# Mutations of a minibinder against a heme biosynthesis enzyme

The target was an enzyme of heme biosynthesis from Planctomycetaceae, or possibly one domain of it.

Target sequence: MSRLEKLKQMLQETPQDSFLRYALALELVKAGETTSGLEALDSLIADDPDYVAAYFQKAQVLAEDEQTVLAREACQAGIVAAKRVGDAHAAGEMTAFLETLED

Starting binder sequence: SVKGLEKPKSIDELVSPDLTLDDIREITRYLAERGMIAKVYEFFVKVFLLAKDNPELAKRLKIVMEEFVEKYPEHADNLKSIIKNLN

Every complex described here was modelled, so structures and binding outcomes alike are predictions rather than measurements.

1. With the starting binder as the template, F48I replaced a helix 2 phenylalanine that lay against target M10, F19 and L20. Predicted affinity was essentially unchanged, and the template was kept. Isoleucine no longer reached L20 but retained M10 and F19, which may have provided enough hydrophobic contact.

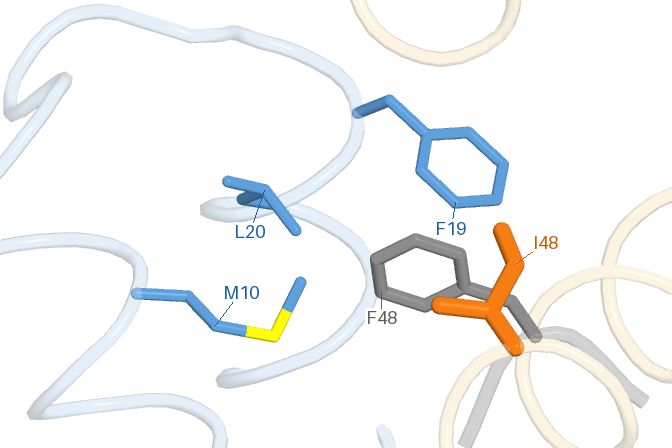
F48I beside target M10, F19 and L20, with the old side chain gray, the new one orange and target residues blue. Only one of the repeated predictions is pictured each time, with dashes for its possible hydrogen bonds; only those that persist from model to model count as bonds in the text.

2. L49A shortened a helix 2 leucine that touched target R3, L7 and E27. The design underperformed the template in silico. It could not be placed reliably on the target, so loss of nonpolar contact is only a plausible explanation.

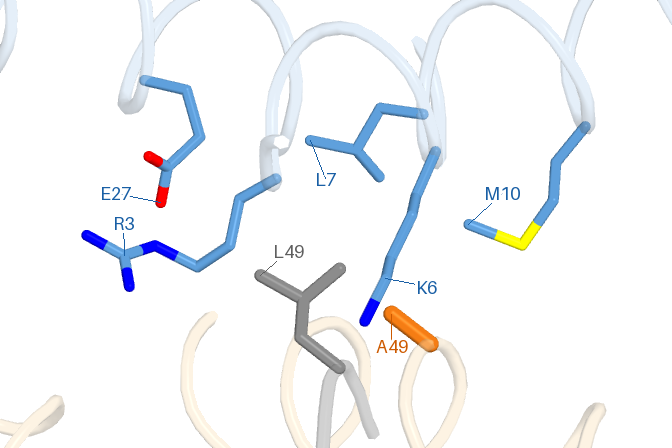
L49A with target R3, K6, L7, M10 and E27.

3. D53L removed a helix 2 aspartate that formed a salt bridge with target K6. Predicted affinity fell. The binding geometry was uncertain, but leucine cannot pair with a lysine's charge, which probably contributed.

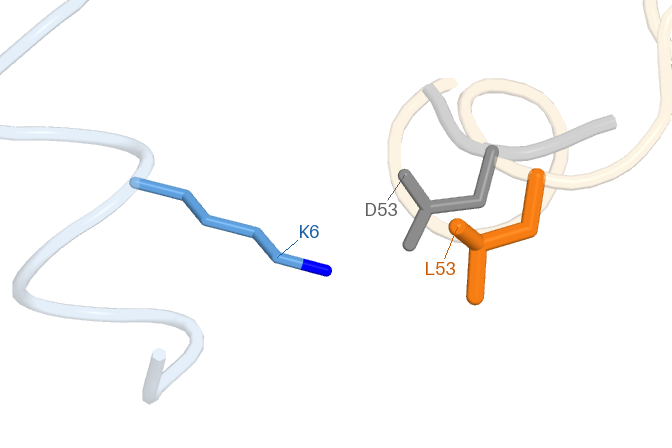
D53L near target K6, with the variant laid onto the template's pose.

4. A38W put a bulky indole on helix 2, where alanine had touched target F56. The design performed about as well as the template in silico and was not carried forward. Tryptophan met target F56 and Q60 as the binder shifted, apparently finding room without any net benefit.

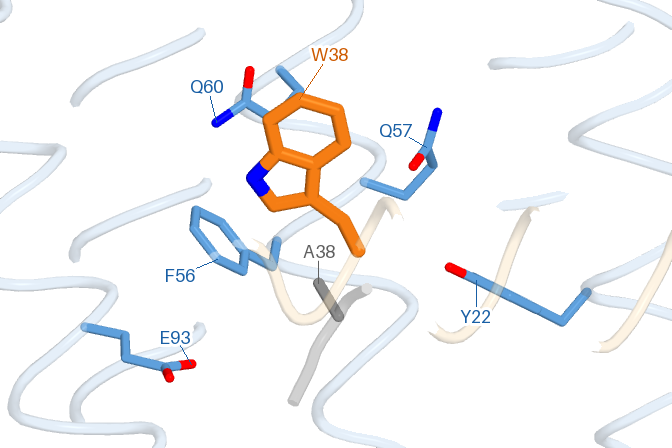
A38W among target Y22, F56, Q57, Q60 and E93.

5. I82Q introduced an amide on helix 4 in place of an isoleucine resting against target F19 and L20. Predicted affinity held level, and the template stood. Glutamine kept both contacts and hydrogen-bonded to target D17. The binder also moved, gaining contact with target A53 while its L49 left target R3, so gains and losses may have cancelled.

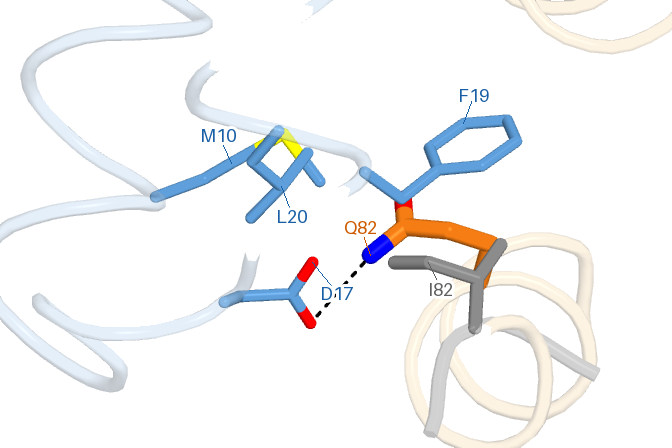
I82Q with target M10, D17, F19 and L20.

6. M36H altered a binder loop methionine that only grazed target E93. There was no appreciable change in predicted affinity, and methionine was retained. Histidine hydrogen-bonded to E93 in a shifted complex, but such a bond may do little more than replace bonds to water.

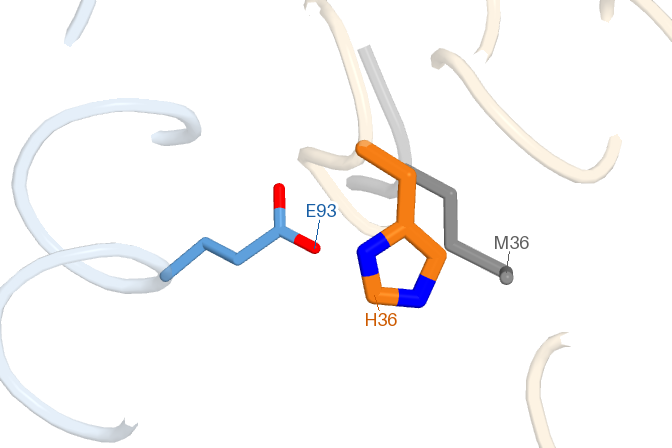
M36H next to target E93.

7. A38R placed a long, positively charged side chain where alanine met target F56. This design underperformed in silico. The model gave no dependable arrangement of the complex, leaving it unclear whether the charge or the shape of arginine was responsible.

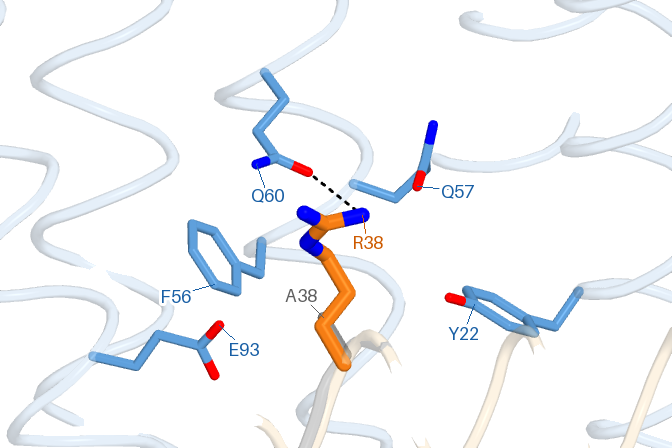
A38R among target Y22, F56, Q57, Q60 and E93.

8. S81N lengthened a helix 4 residue that hydrogen-bonded to target D17. Predicted affinity rose sharply, and this design became the template. Asparagine bonded to both T14 and D17 in the target's loop, probably because its amide reaches farther and offers more hydrogen-bonding groups than a hydroxyl. The binder also shifted, bringing its M36 and K39 against target H89 and the backbone of its A38 into a hydrogen bond with target D87. These distant contacts may have shared in the gain.

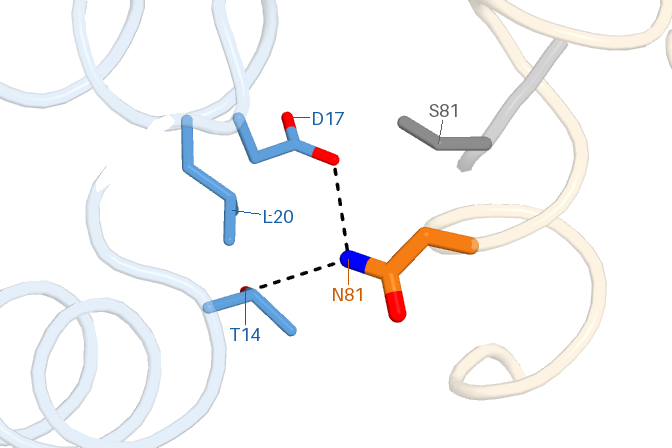
S81N with target T14, D17 and L20.

9. L49V substituted a shorter, β-branched residue for a leucine that now touched target R3, A23, L26 and E27 and made a backbone hydrogen bond to R3. The design fell far below the template in predicted affinity. Valine still touched R3 and E27 but lost the hydrogen bond, and it seemed too short to reach the nonpolar A23 and L26.

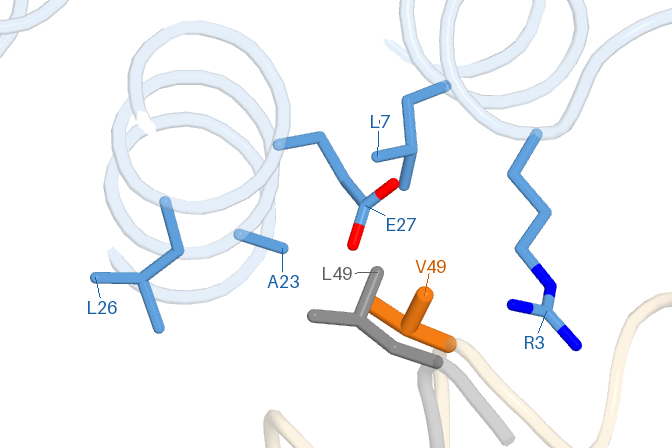
L49V among target R3, L7, A23, L26 and E27.

10. F44V removed a helix 2 aromatic ring that leaned on target F19. In silico, the design underperformed by a wide margin. No trustworthy placement emerged, although a small valine would be unlikely to reproduce the contact between two rings.

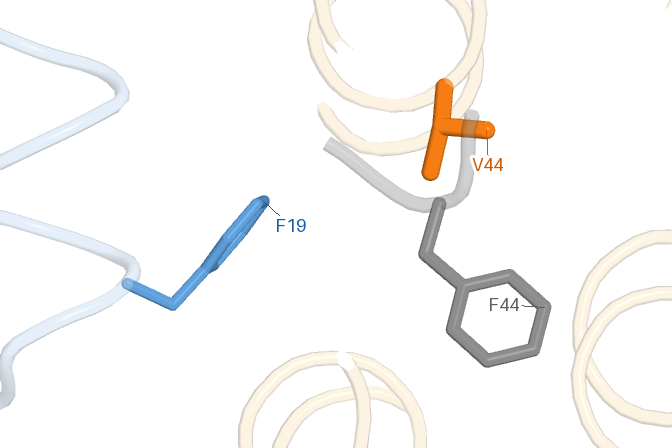
F44V beside target F19.

11. V45A trimmed a helix 2 valine that sat against target F19, Y22 and A23. The design outperformed the template in silico and replaced it, carrying V45A/S81N. Alanine kept F19 and Y22, while binder F48 reached target A23 and binder K52 gained a backbone hydrogen bond to target K6. The smaller side chain may have let the helix settle more favorably.

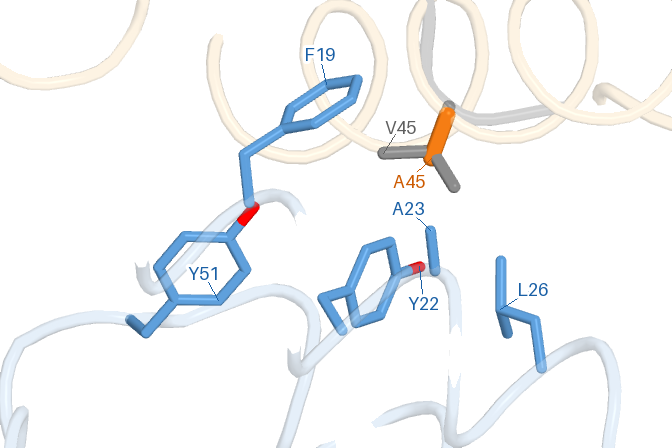
V45A with target F19, Y22, A23, L26 and Y51.

12. N85H changed a helix 4 asparagine in contact with target M10. Predicted affinity stayed about the same, and the mutation was not kept. Histidine also touched M10 and appeared to add nothing, while binder N81 lost its hydrogen bond to target T14 at no evident cost.

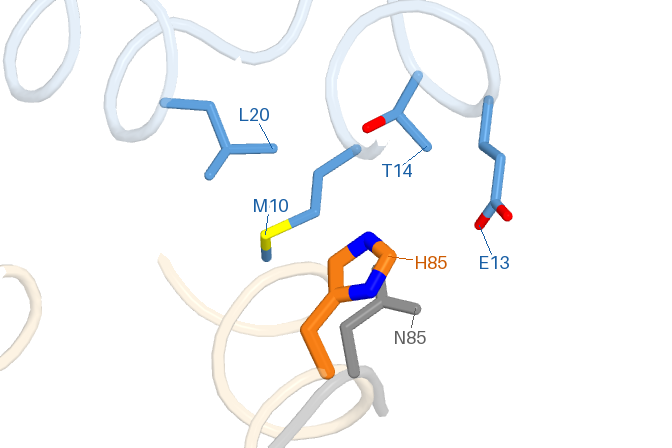
N85H near target M10, E13, T14 and L20.

13. A38T added a hydroxyl and a methyl group to an alanine that now lay against target V52 and A53, its backbone bonded to target D87. A fall in predicted affinity followed. Threonine preserved these contacts and added a hydrogen bond to D87, but binder K52 lost its bond to target K6. The local contacts did not explain the result; threonine's lower helix propensity may have played a part.

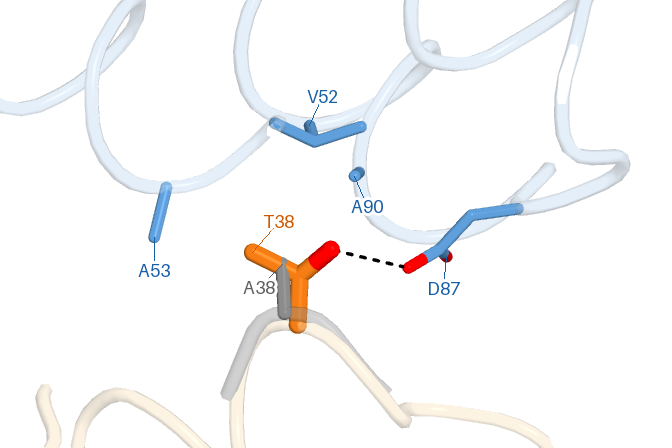
A38T with target V52, A53, D87 and A90.

14. L49Q exchanged the leucine touching target L7, A23, L26 and E27 for a polar residue of similar size. Predicted affinity fell steeply. Glutamine made only a backbone hydrogen bond to target R3, and binder K52 and D53 lost their bonds to target K6. An amide was probably ill suited to this largely nonpolar patch.

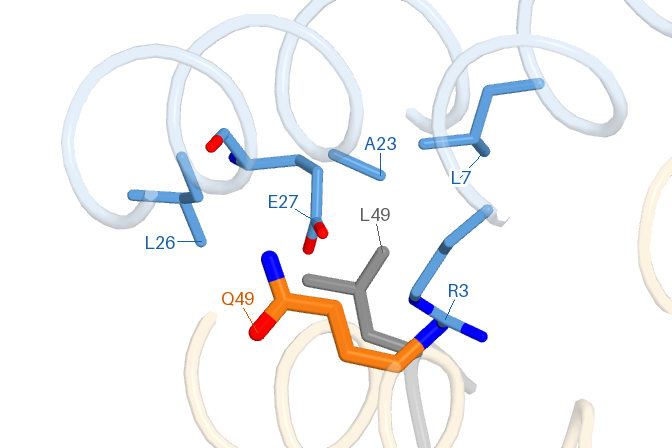
L49Q among target R3, L7, A23, L26 and E27.

15. A38F put a phenyl ring on the alanine adjoining target V52, A53 and D87. The design greatly underperformed in silico. The ring touched target V52, A53, F56, A90, E93 and M94, but the binder shifted, losing the backbone bond to D87, the salt bridge from its K39 to target E93 and the contact of its Y41 with target Y51. Since tryptophan had been tolerated in the starting binder, the cost of bulk probably depended on how the later template sat on the target.

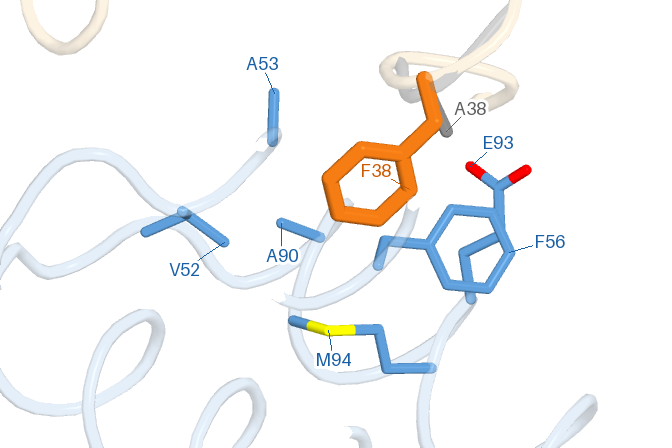
A38F with target V52, A53, F56, A90, E93 and M94, the old binder laid onto the new pose.

16. I82A cut back the helix 4 isoleucine that contacted target F19 and L20. A large rise in predicted affinity made this design the template. Alanine touched only F19, while binder N81 came to rest against target D17 and binder K52 against target M10. As the similarly sized glutamine had earlier made little difference, reduced bulk seemed the likeliest cause, perhaps letting helix 4 fit the target's loop more closely.

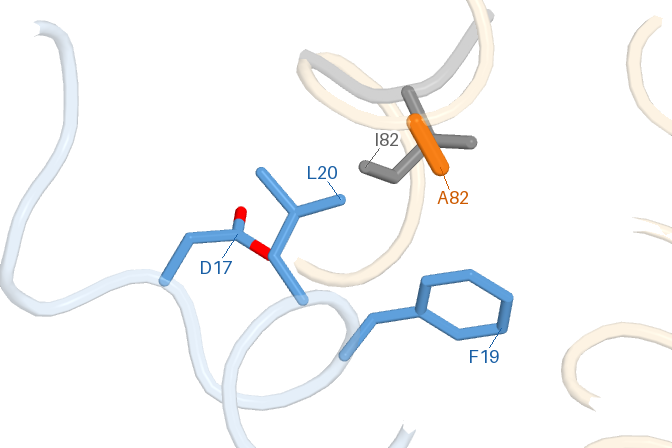
I82A beside target D17, F19 and L20.

17. L49F enlarged the leucine that lay against target L7, A23 and L26, with its backbone bonded to target R3. The design underperformed heavily in silico. Phenylalanine instead touched target R3, L4 and E27, and binder A38 lost its contacts with target V52 and D87. The ring apparently did not fit the space that leucine had occupied.

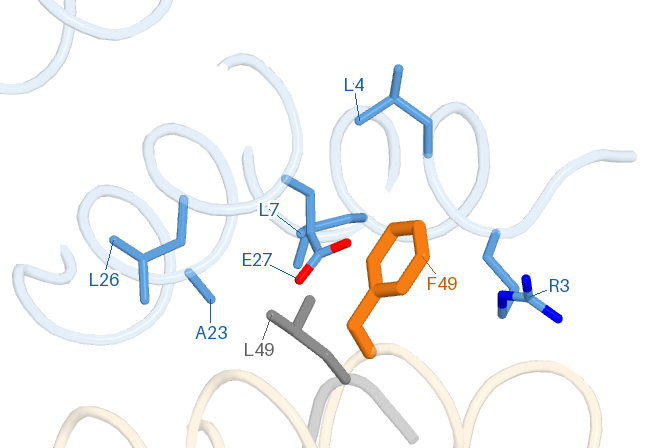
L49F among target R3, L4, L7, A23, L26 and E27.

The best design overall was design 16, carrying V45A/S81N/I82A. It far outperformed the starting binder in silico, and its interface was modelled with confidence.

Final binder sequence: SVKGLEKPKSIDELVSPDLTLDDIREITRYLAERGMIAKVYEFFAKVFLLAKDNPELAKRLKIVMEEFVEKYPEHADNLKNAIKNLN

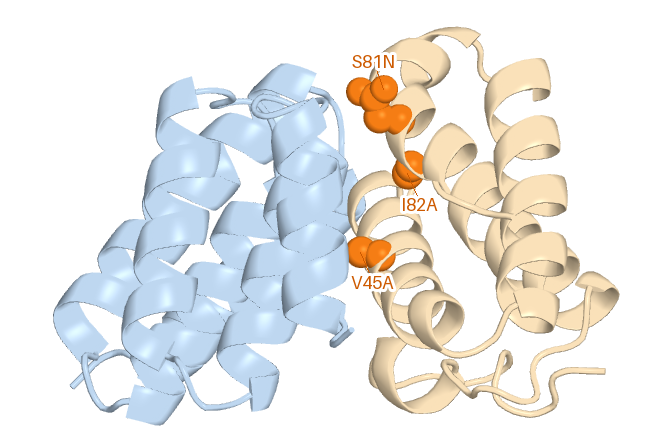
The whole final complex, with the target pale blue, the binder pale orange and the V45A/S81N/I82A side chains as orange spheres.

Against this target, the predictions favored a hydrophobic face on binder helices 2 and 4, with F44, A45, F48, L79 and A82 gathered around target F19. Phenylalanine was strongly preferred to valine at binder position 44, whereas position 48 tolerated isoleucine. Positions 45 and 82 did best with alanine. Position 49, facing target L7, A23 and L26, favored leucine over every smaller, polar or aromatic replacement tried.

Around this core, the predictions favored asparagine at binder position 81, beside target T14 and D17, and aspartate at 53, paired with target R3 and K6. They also favored keeping alanine at binder position 38, close to target V52, A53 and D87, and avoiding arginine, threonine and phenylalanine there. Added bulk or an extra hydrogen bond did not reliably raise predicted affinity, so each side chain is best judged by its effect on the whole interface.